# Substitutions in a nanobody against a DprA winged helix domain

The target is the DprA winged helix domain-containing protein of Mycobacterium sp. 1245111.1.

Target sequence, possibly one domain of the protein: MAGSRRTGCAKQGEPMSTSANGDELGAQVLNLLQAKDQPLGSILRALAAQGVSRAVASNTIDTLIHQGRIVVTDQRRVQLVRNQPAEAAG

Starting nanobody, numbered sequentially rather than by an antibody scheme: EVQLVESGGGLVQAGGSLRLSCAASGRDGIINSVGWFRQAPGKERTFVARIVLFFGRQYYADSVKGRFTISRDNAKNTVYLQMNSLKPEDTAIYYCAANVILPDGGLITYWGQGTQVTVSS

The predicted pose of the binder on its target:
């Protein structure tokens, strides 16, 4: 019976603490928005209270905008995207 | 209404470079992001790159990473796509698109008319 270890691959195959922070932060922002829009400042303060750096919080917001999950209004409120955007068709 | 005008397309040899421009005008709402998409003959329109204007993060399709760079000139309300190391497979009509949140809260996408890029082998 031959045994072998996968120690090196296991560390890279479980990036939960590093990768999960990014994915979990996005999910947390979406959860905060489920009931209503939130001021952007409220979202940023909630992330800062968890020790999230400004760079990571900014990336989280922009990534959610890129993914089409949220928008930011001219009043700096964050809204969930619940429907696909309309298109300005001719 | 937001109007988008693309420019900078043309014919270029493989390995060459082009810079596309997308000039935005109009004042209906807040632009959240600007992206580039392309459509080759007989194919569906596909994502190329996006810049999110709130914090400026940039996103790319895997097929163009390392070769294309999206950027913004806030003073000119213009977004650019620098295309380097062009391949014949990059041949397409390139469209600029803006995702805009309107004053009433509606989300709408505006599209430009497109600019042709042709890469000869």
């Amino acid at each position: 019976m031959a045994g072998s270890r996968r120690t090196g691959c296991a560390k890279q195959g479980e990036p939960m603490s590093t990768s999960a922070n990014g994915d979990e932060l996005g999910a947390q922002v979406l959860n905060l928005l489920q009931a209503k829009d939130q001021p952007l400042g409220s979202i940023l303060r909630a992330l800062a209270a968890q020790g999230v750096s400004r760079a990571v919080a900014s990336n989280t917001i922009d990534t959610l905008i890129h993914q089409g999950r949220i928008v930011v209004t001219d009043q700096r409120r964050v809204q969930l995207v619940r429907n696909q955007p309309a298109e300005a068709a001719g | 209404e937001v109007q988008l005008v693309e420019s900078g397309g043309g014919l270029v040899q493989a390995g060459g470079s082009l810079r596309l421009s997308c000039a935005a005008s109009g004042r209906d709402g807040i632009i959240n992001s600007v992206g580039w998409f392309r459509q080759a003959p007989g194919k569906e329109r596909t994502f190329v790159a996006r810049i999110v204007l709130f914090f400026g993060r940039q996103y790319y399709a895997d097929s163009v990473k390392g070769r294309f760079t999206i950027s913004r000139d806030n003073a000119k309300n213009t977004v650019y796509l620098q295309m380097n190391s062009l391949k014949p497979e990059d041949t397409a009509i390139y469209y600029c698109a803006a995702n805009v949140i309107l004053p009433d809260g509606g989300l709408i996408t505006y599209w430009g008319q497109g600019t042709q890029v042709t890469v000869s082998s």

Every structure and outcome below comes from a model's predictions, and none has been measured in the laboratory.

## The CDR2 and CDR3 edges

The first variant makes two substitutions in the starting nanobody, Y59F in CDR2 and I108V in CDR3. Computed binding is essentially unchanged. The binder's Y59 hydrogen bonds to target T63 and to the backbone of D62 and T63, while lying against T63 and H66. Phenylalanine lacks the hydroxyl and loses those bonds, but its ring still rests on target D62, T63 and H66. Nearby, binder R57 trades a hydrogen bond with target N59 for one with T63, which may compensate.

In CDR3, the shorter V108 keeps contact with target A86 and A88 and gives up E87. The starting design remains the parent, meaning the best design so far, from which the next variant is made.

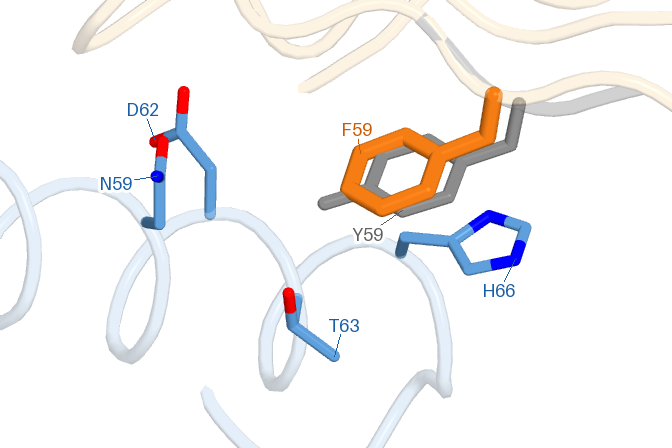
Y59F beside target N59, D62, T63 and H66, with the old side chain in gray, the new one in orange and target residues in blue. These views use one predicted model apiece and draw its polar contacts as dashes; only those that persist from model to model count as bonds in the text.

## The target's helix and neighboring strand

Next, N32Y in CDR1 is paired with V52H in CDR2. The result is a large predicted loss. In the parent, N32 touches V71 on a target strand and hydrogen bonds to the backbone of V72, while V52 nestles against D62, I65 and H66 on a target helix. Both replacements are bulkier and could crowd these sites. The model cannot place the variant reliably, however, so its contacts are unknown, and this pair alone cannot show which substitution is responsible.

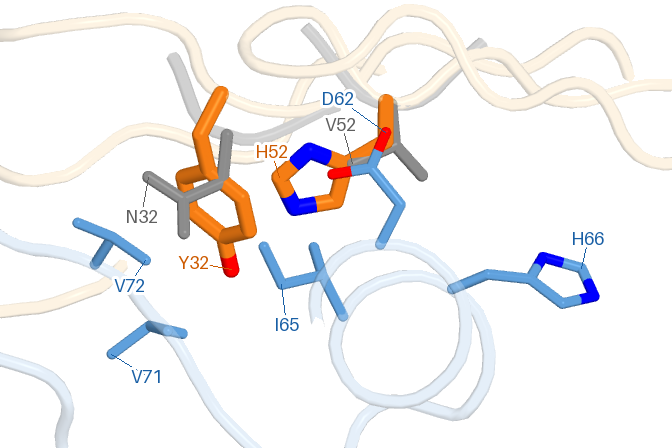
V52H and N32Y laid onto the parent's pose, near target D62, I65, H66, V71 and V72.

With F55I in CDR2 and T109P in CDR3, computed binding goes down sharply. The parent's F55 covers target S58, I61 and D62, and its backbone hydrogen bonds to D62. Binder T109 pairs its backbone with those of target A86 and A88. No dependable pose emerges for the variant, but chemistry suggests a cost at either site: isoleucine lacks the broad face of an aromatic ring, and proline has no backbone NH to donate.

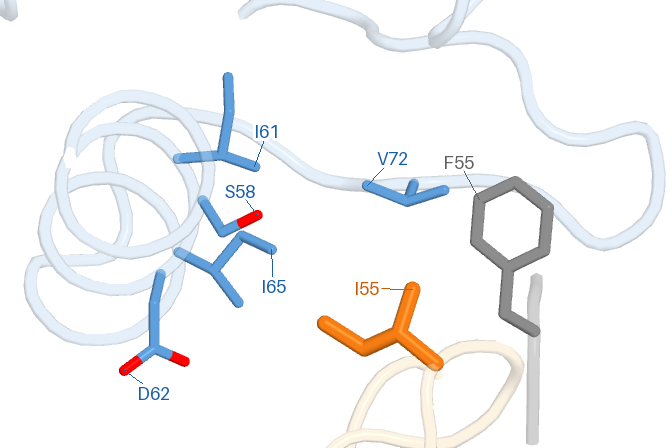
F55I among target S58, I61, D62, I65 and V72.

The single CDR2 substitution G56Y is computed to be strongly unfavorable. G56 lies in the middle of three consecutive binder residues whose backbones hydrogen bond to target D62. Glycine permits turns and close approaches that other residues resist, so tyrosine may distort this arrangement. That remains an inference, because the variant's position on the target is uncertain.

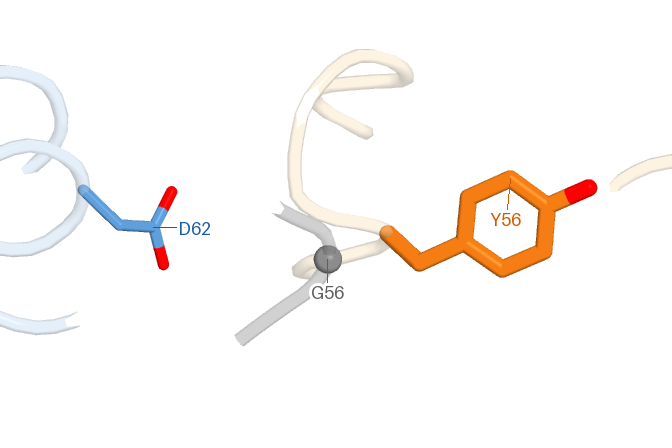
G56Y next to target D62.

Taken alone, V52H makes the nanobody far less likely to bind, by the model. Valine's contacts with target D62, I65 and H66 give way to a complex with no well-defined arrangement. A larger, polar ring probably fits poorly where a compact hydrophobic group meets the helix. V52H is thus enough to account for the loss in the earlier pair, which leaves the effect of N32Y unknown.

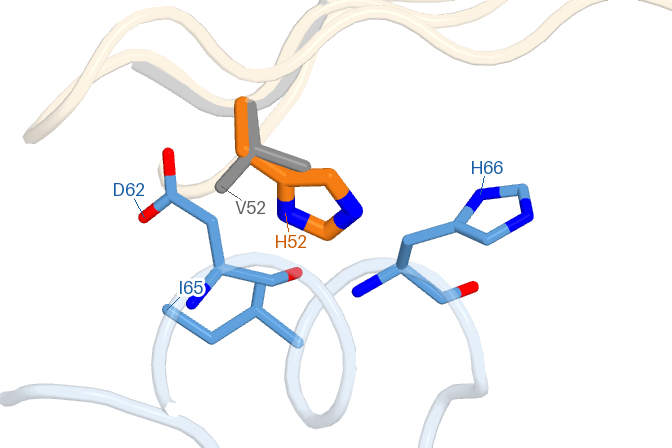
V52H superimposed on the parent's pose, with target D62, I65 and H66.

In CDR1, N32E is predicted to diminish binding greatly. The parent's asparagine has an amide that can donate a hydrogen bond to the backbone carbonyl of target V72. Charged glutamate cannot donate that bond, and it would bring a negative charge close to the carbonyl oxygen and the hydrophobic target V71. This mismatch is a plausible cause, although the model offers no trustworthy pose to confirm it.

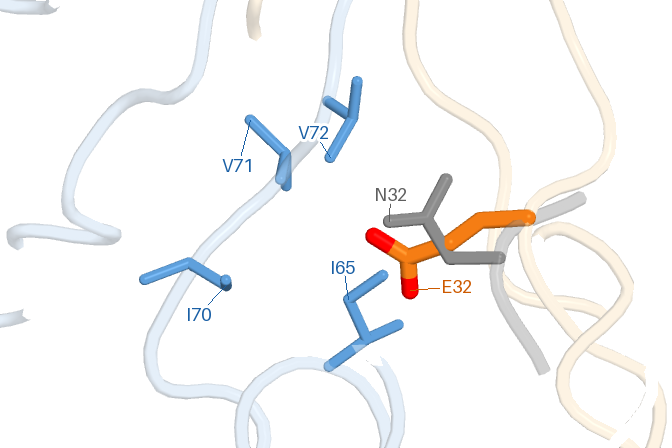
N32E near target I65, I70, V71 and V72.

Combining R50H and G56L, both in CDR2, brings a large predicted loss. Binder R50 lies against target H66 and hydrogen bonds to both its side chain and its backbone. Histidine may be too short to do the same, while leucine, like tyrosine before it, may disturb the loop around target D62. The new contacts cannot be read with confidence, and the share due to R50H is unresolved.

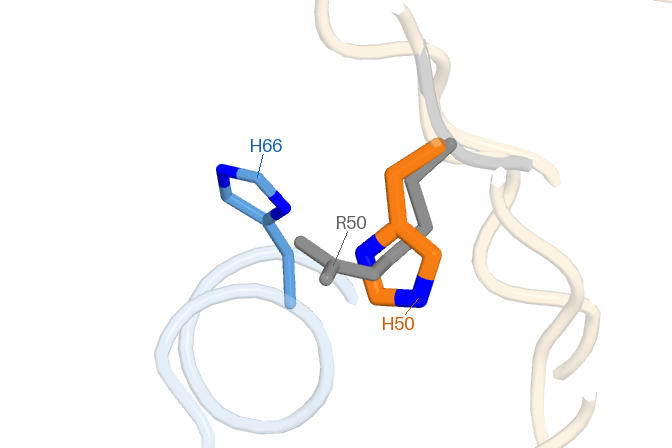
R50H laid onto the parent's pose beside target H66.

Another variant joins F55I to L107Y in CDR3, and computed binding falls steeply. The parent's L107 sits on a hydrophobic patch formed by target V71, V81 and P85, and makes a backbone hydrogen bond with A86. Tyrosine would add bulk and a hydroxyl there, though no reliable pose shows how. Both variants containing F55I fare badly, which casts suspicion on removing that ring, but neither isolates the substitution.

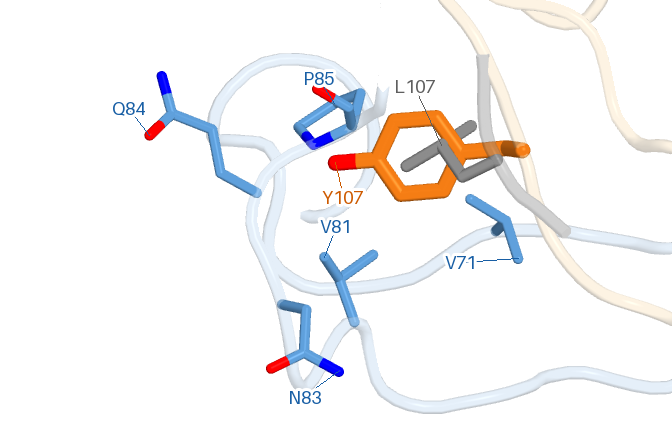
L107Y overlaid on the parent's pose, among target V71, V81, N83, Q84 and P85.

Introducing two arginines, I30R in CDR1 and V52R in CDR2, is computed to be highly unfavorable. Binder I30 touches target D74, so a positive charge there might seem complementary. At binder position 52, however, a long, charged side chain must occupy a site that already fails to accommodate histidine. V52R is the likelier cause, but the model does not settle on a complex, and I30R cannot be judged separately. The starting design is still the parent.

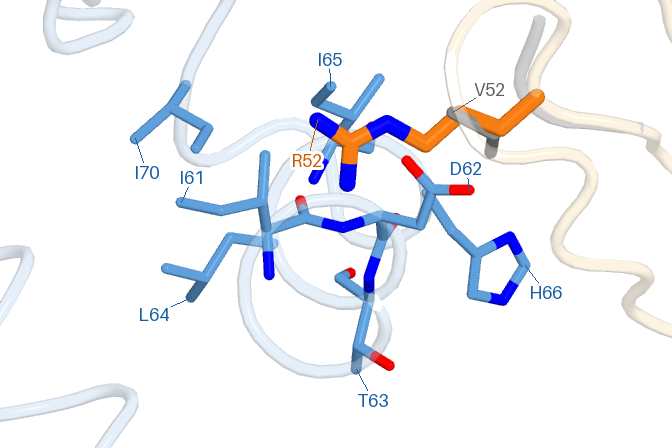
V52R laid onto the parent's pose, with target residues I61 through H66 and I70.

Pairing N32Q in CDR1 with R57T in CDR2 gives a predicted gain. Q32 retains asparagine's contact with target V71 and its hydrogen bond to the V72 backbone. Glutamine is almost the same size as glutamate, so the contrast with N32E supports the idea that this site needs a neutral hydrogen bond donor.

Binder R57 lies against target N59 and D62 and hydrogen bonds to N59. T57 gives up N59, but keeps the packing and backbone bond with D62 and adds a side-chain hydrogen bond to it. A short hydroxyl-bearing residue seems well placed to meet that carboxylate, although this variant cannot divide the credit. Both substitutions are carried forward in the new parent.

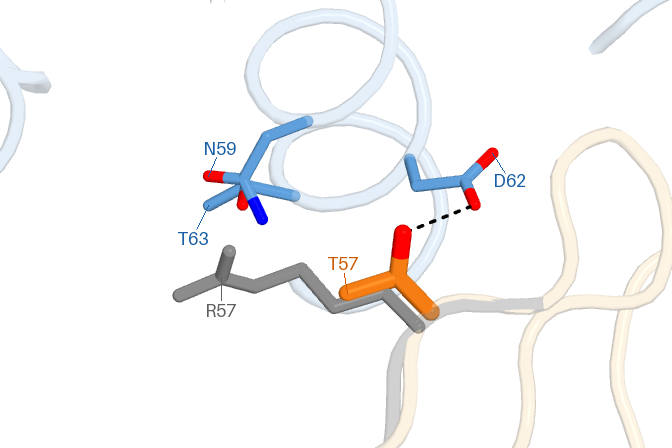
R57T alongside target N59, D62 and T63.

## CDR3 along the strand and C-terminal loop

The adjacent substitutions L107W and I108N make the nanobody less likely to bind, by the model. W107 still reaches target V71, V81 and P85, but loses leucine's backbone hydrogen bond with A86. Whereas I108 lies along target A86, E87 and A88, N108 makes no lasting contact.

The pose also shifts: binder T109 loses its backbone bonds with target A86 and A88, and binder Y110 parts from A88. Extra bulk at 107, lost hydrophobic surface at 108, or both may pull CDR3 out of alignment with the target's loop. Neither substitution is kept.

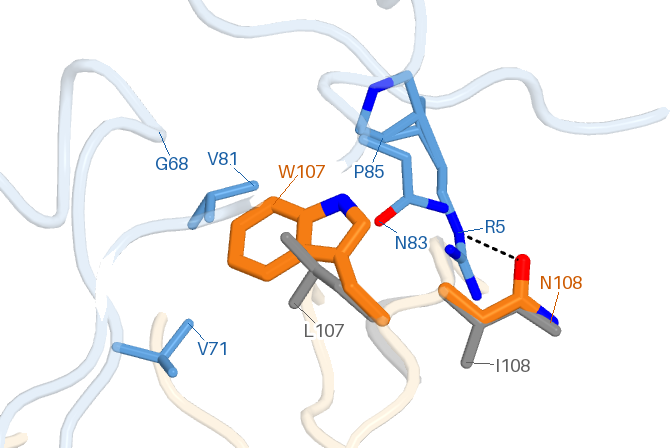
L107W and I108N, with the parent laid onto the new pose, near target R5, G68, V71, V81, N83 and P85.

Elsewhere in CDR3, I101L is predicted to boost binding. In the current parent, I101 touches only target V71, although it also reaches T73 in the starting design. L101 contacts both. Two further contacts appear, with binder I30 meeting target T73 and the framework residue W111 hydrogen bonding to target E87. Leucine and isoleucine are equal in size and differ in where they branch, so the gain probably reflects a better fit of shape against the strand. I101L joins the parent.

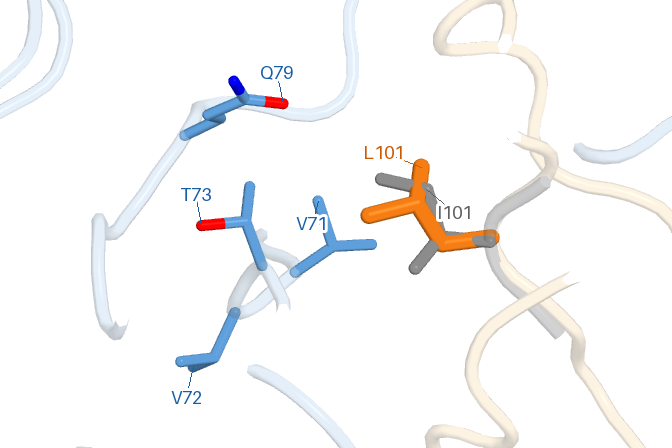
I101L facing target V71, V72, T73 and Q79.

On its own, I108V leaves computed binding about level. As in the first variant, valine keeps target A86 and A88 but no longer touches E87. The contact made by isoleucine's extra carbon therefore seems dispensable. The parent retains I108.

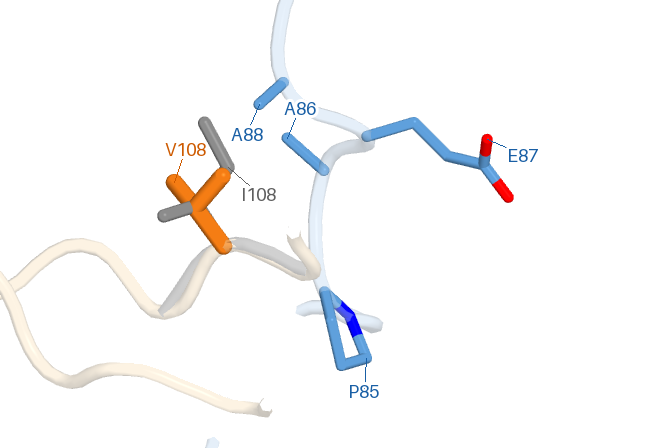
I108V beside target P85, A86, E87 and A88.

## The CDR2 tip and the CDR1 rim

Making I30V in CDR1 together with F54L in CDR2 is computed to be favorable. V30 stays against target D74 but loses isoleucine's contact with T73. In the parent, F54 touches target L40, V72 and R76, whereas L54 keeps L40 and V72 and exchanges R76 for I65. Leucine thus has a wholly hydrophobic set of partners, which may explain the gain, though the two substitutions are not tested apart. Both pass into the new parent.

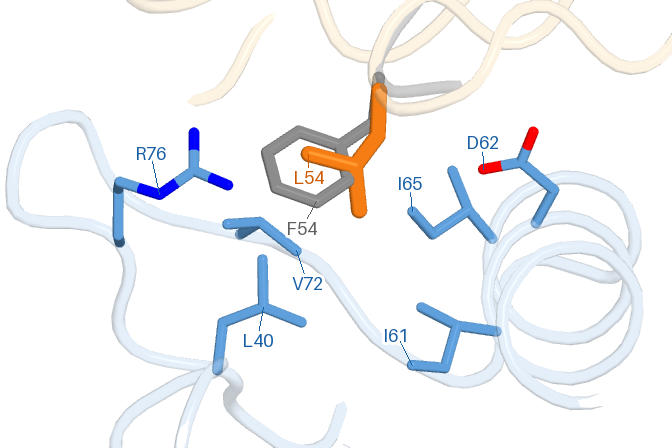
F54L among target L40, I61, D62, I65, V72 and R76.

When L54E and F55Y are made at the CDR2 tip, computed binding goes down by a wide margin. Glutamate would place a charge where leucine meets target L40, I65 and V72, and burying it there is likely to be costly. Tyrosine preserves the ring that covers target S58, I61 and D62, but adds a hydroxyl that needs room and a partner. With no credible pose for the variant, either or both could be responsible, and the parent stands.

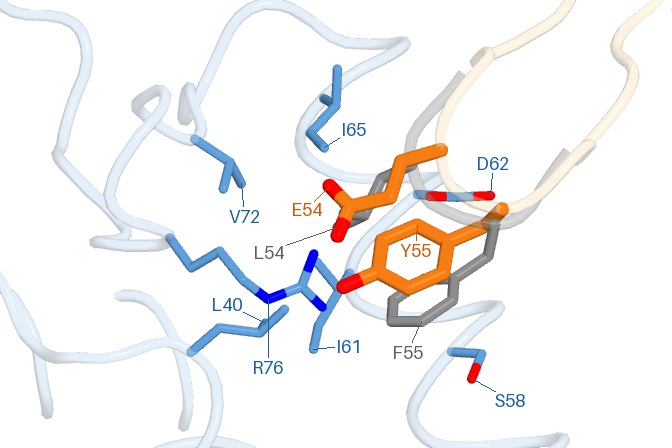
F55Y and L54E laid onto the parent's pose, near target L40, S58, I61, D62, I65, V72 and R76.

The reversion T57R in CDR2 is computed to be roughly neutral. Arginine gives up threonine's side-chain hydrogen bond to target D62 and regains one to target N59, while the backbone bond to D62 persists. The two arrangements appear about equivalent. This points to N32Q as the likelier source of the earlier paired gain, although the surrounding sequence has since changed. T57 stays.

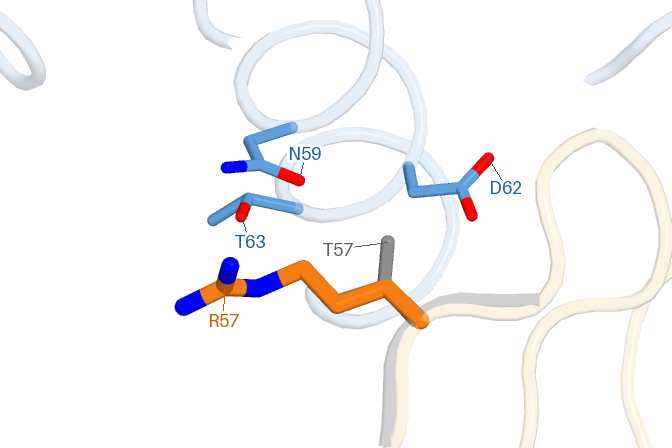
T57R near target N59, D62 and T63.

## The whole interface

The best design carries I30V, N32Q, F54L, R57T and I101L. Together they give a large predicted gain over the starting nanobody, and the interface is modelled with confidence.

Final sequence: EVQLVESGGGLVQAGGSLRLSCAASGRDGVIQSVGWFRQAPGKERTFVARIVLLFGTQYYADSVKGRFTISRDNAKNTVYLQMNSLKPEDTAIYYCAANVLLPDGGLITYWGQGTQVTVSS

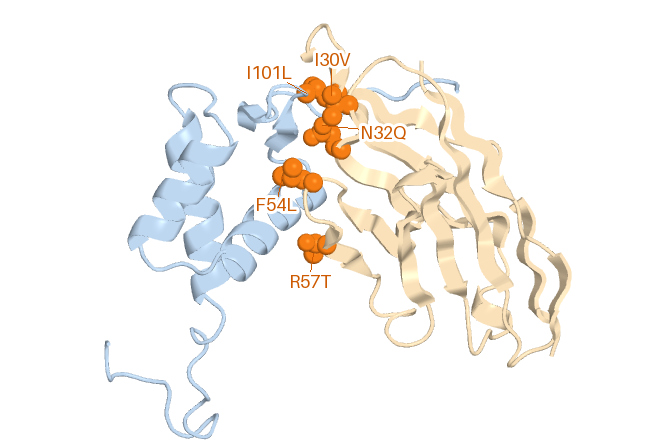
The final complex, with the target in pale blue, the binder in pale orange and the side chains that differ from the start as orange spheres.

On the target's helix, the predictions favor a close-fitting CDR2 whose backbone at positions 55 to 57 hydrogen bonds to target D62. They support a compact hydrophobic residue at 52, glycine at 56 and, less certainly, phenylalanine at 55. Leucine at 54 suits the patch of target L40, I65 and V72, while binder F47 and R50 hold target H66. There is more freedom at binder position 57, which accepts threonine or arginine, and at 59, where the ring appears sufficient without its hydroxyl.

Along the target's strand and C-terminal loop, the model favors a neutral amide at binder position 32 and leucine at 101. Moderately sized aliphatic residues serve at 30, 107 and 108, with the backbones of 107 and 109 free to pair with the target's loop. The clearest things to avoid are a large polar residue at 52, bulk at 56 and a negative charge at 32. Paired substitutions also caution against a charge at 54, histidine at 50, large aromatics at 107, a polar residue at 108 and proline at 109.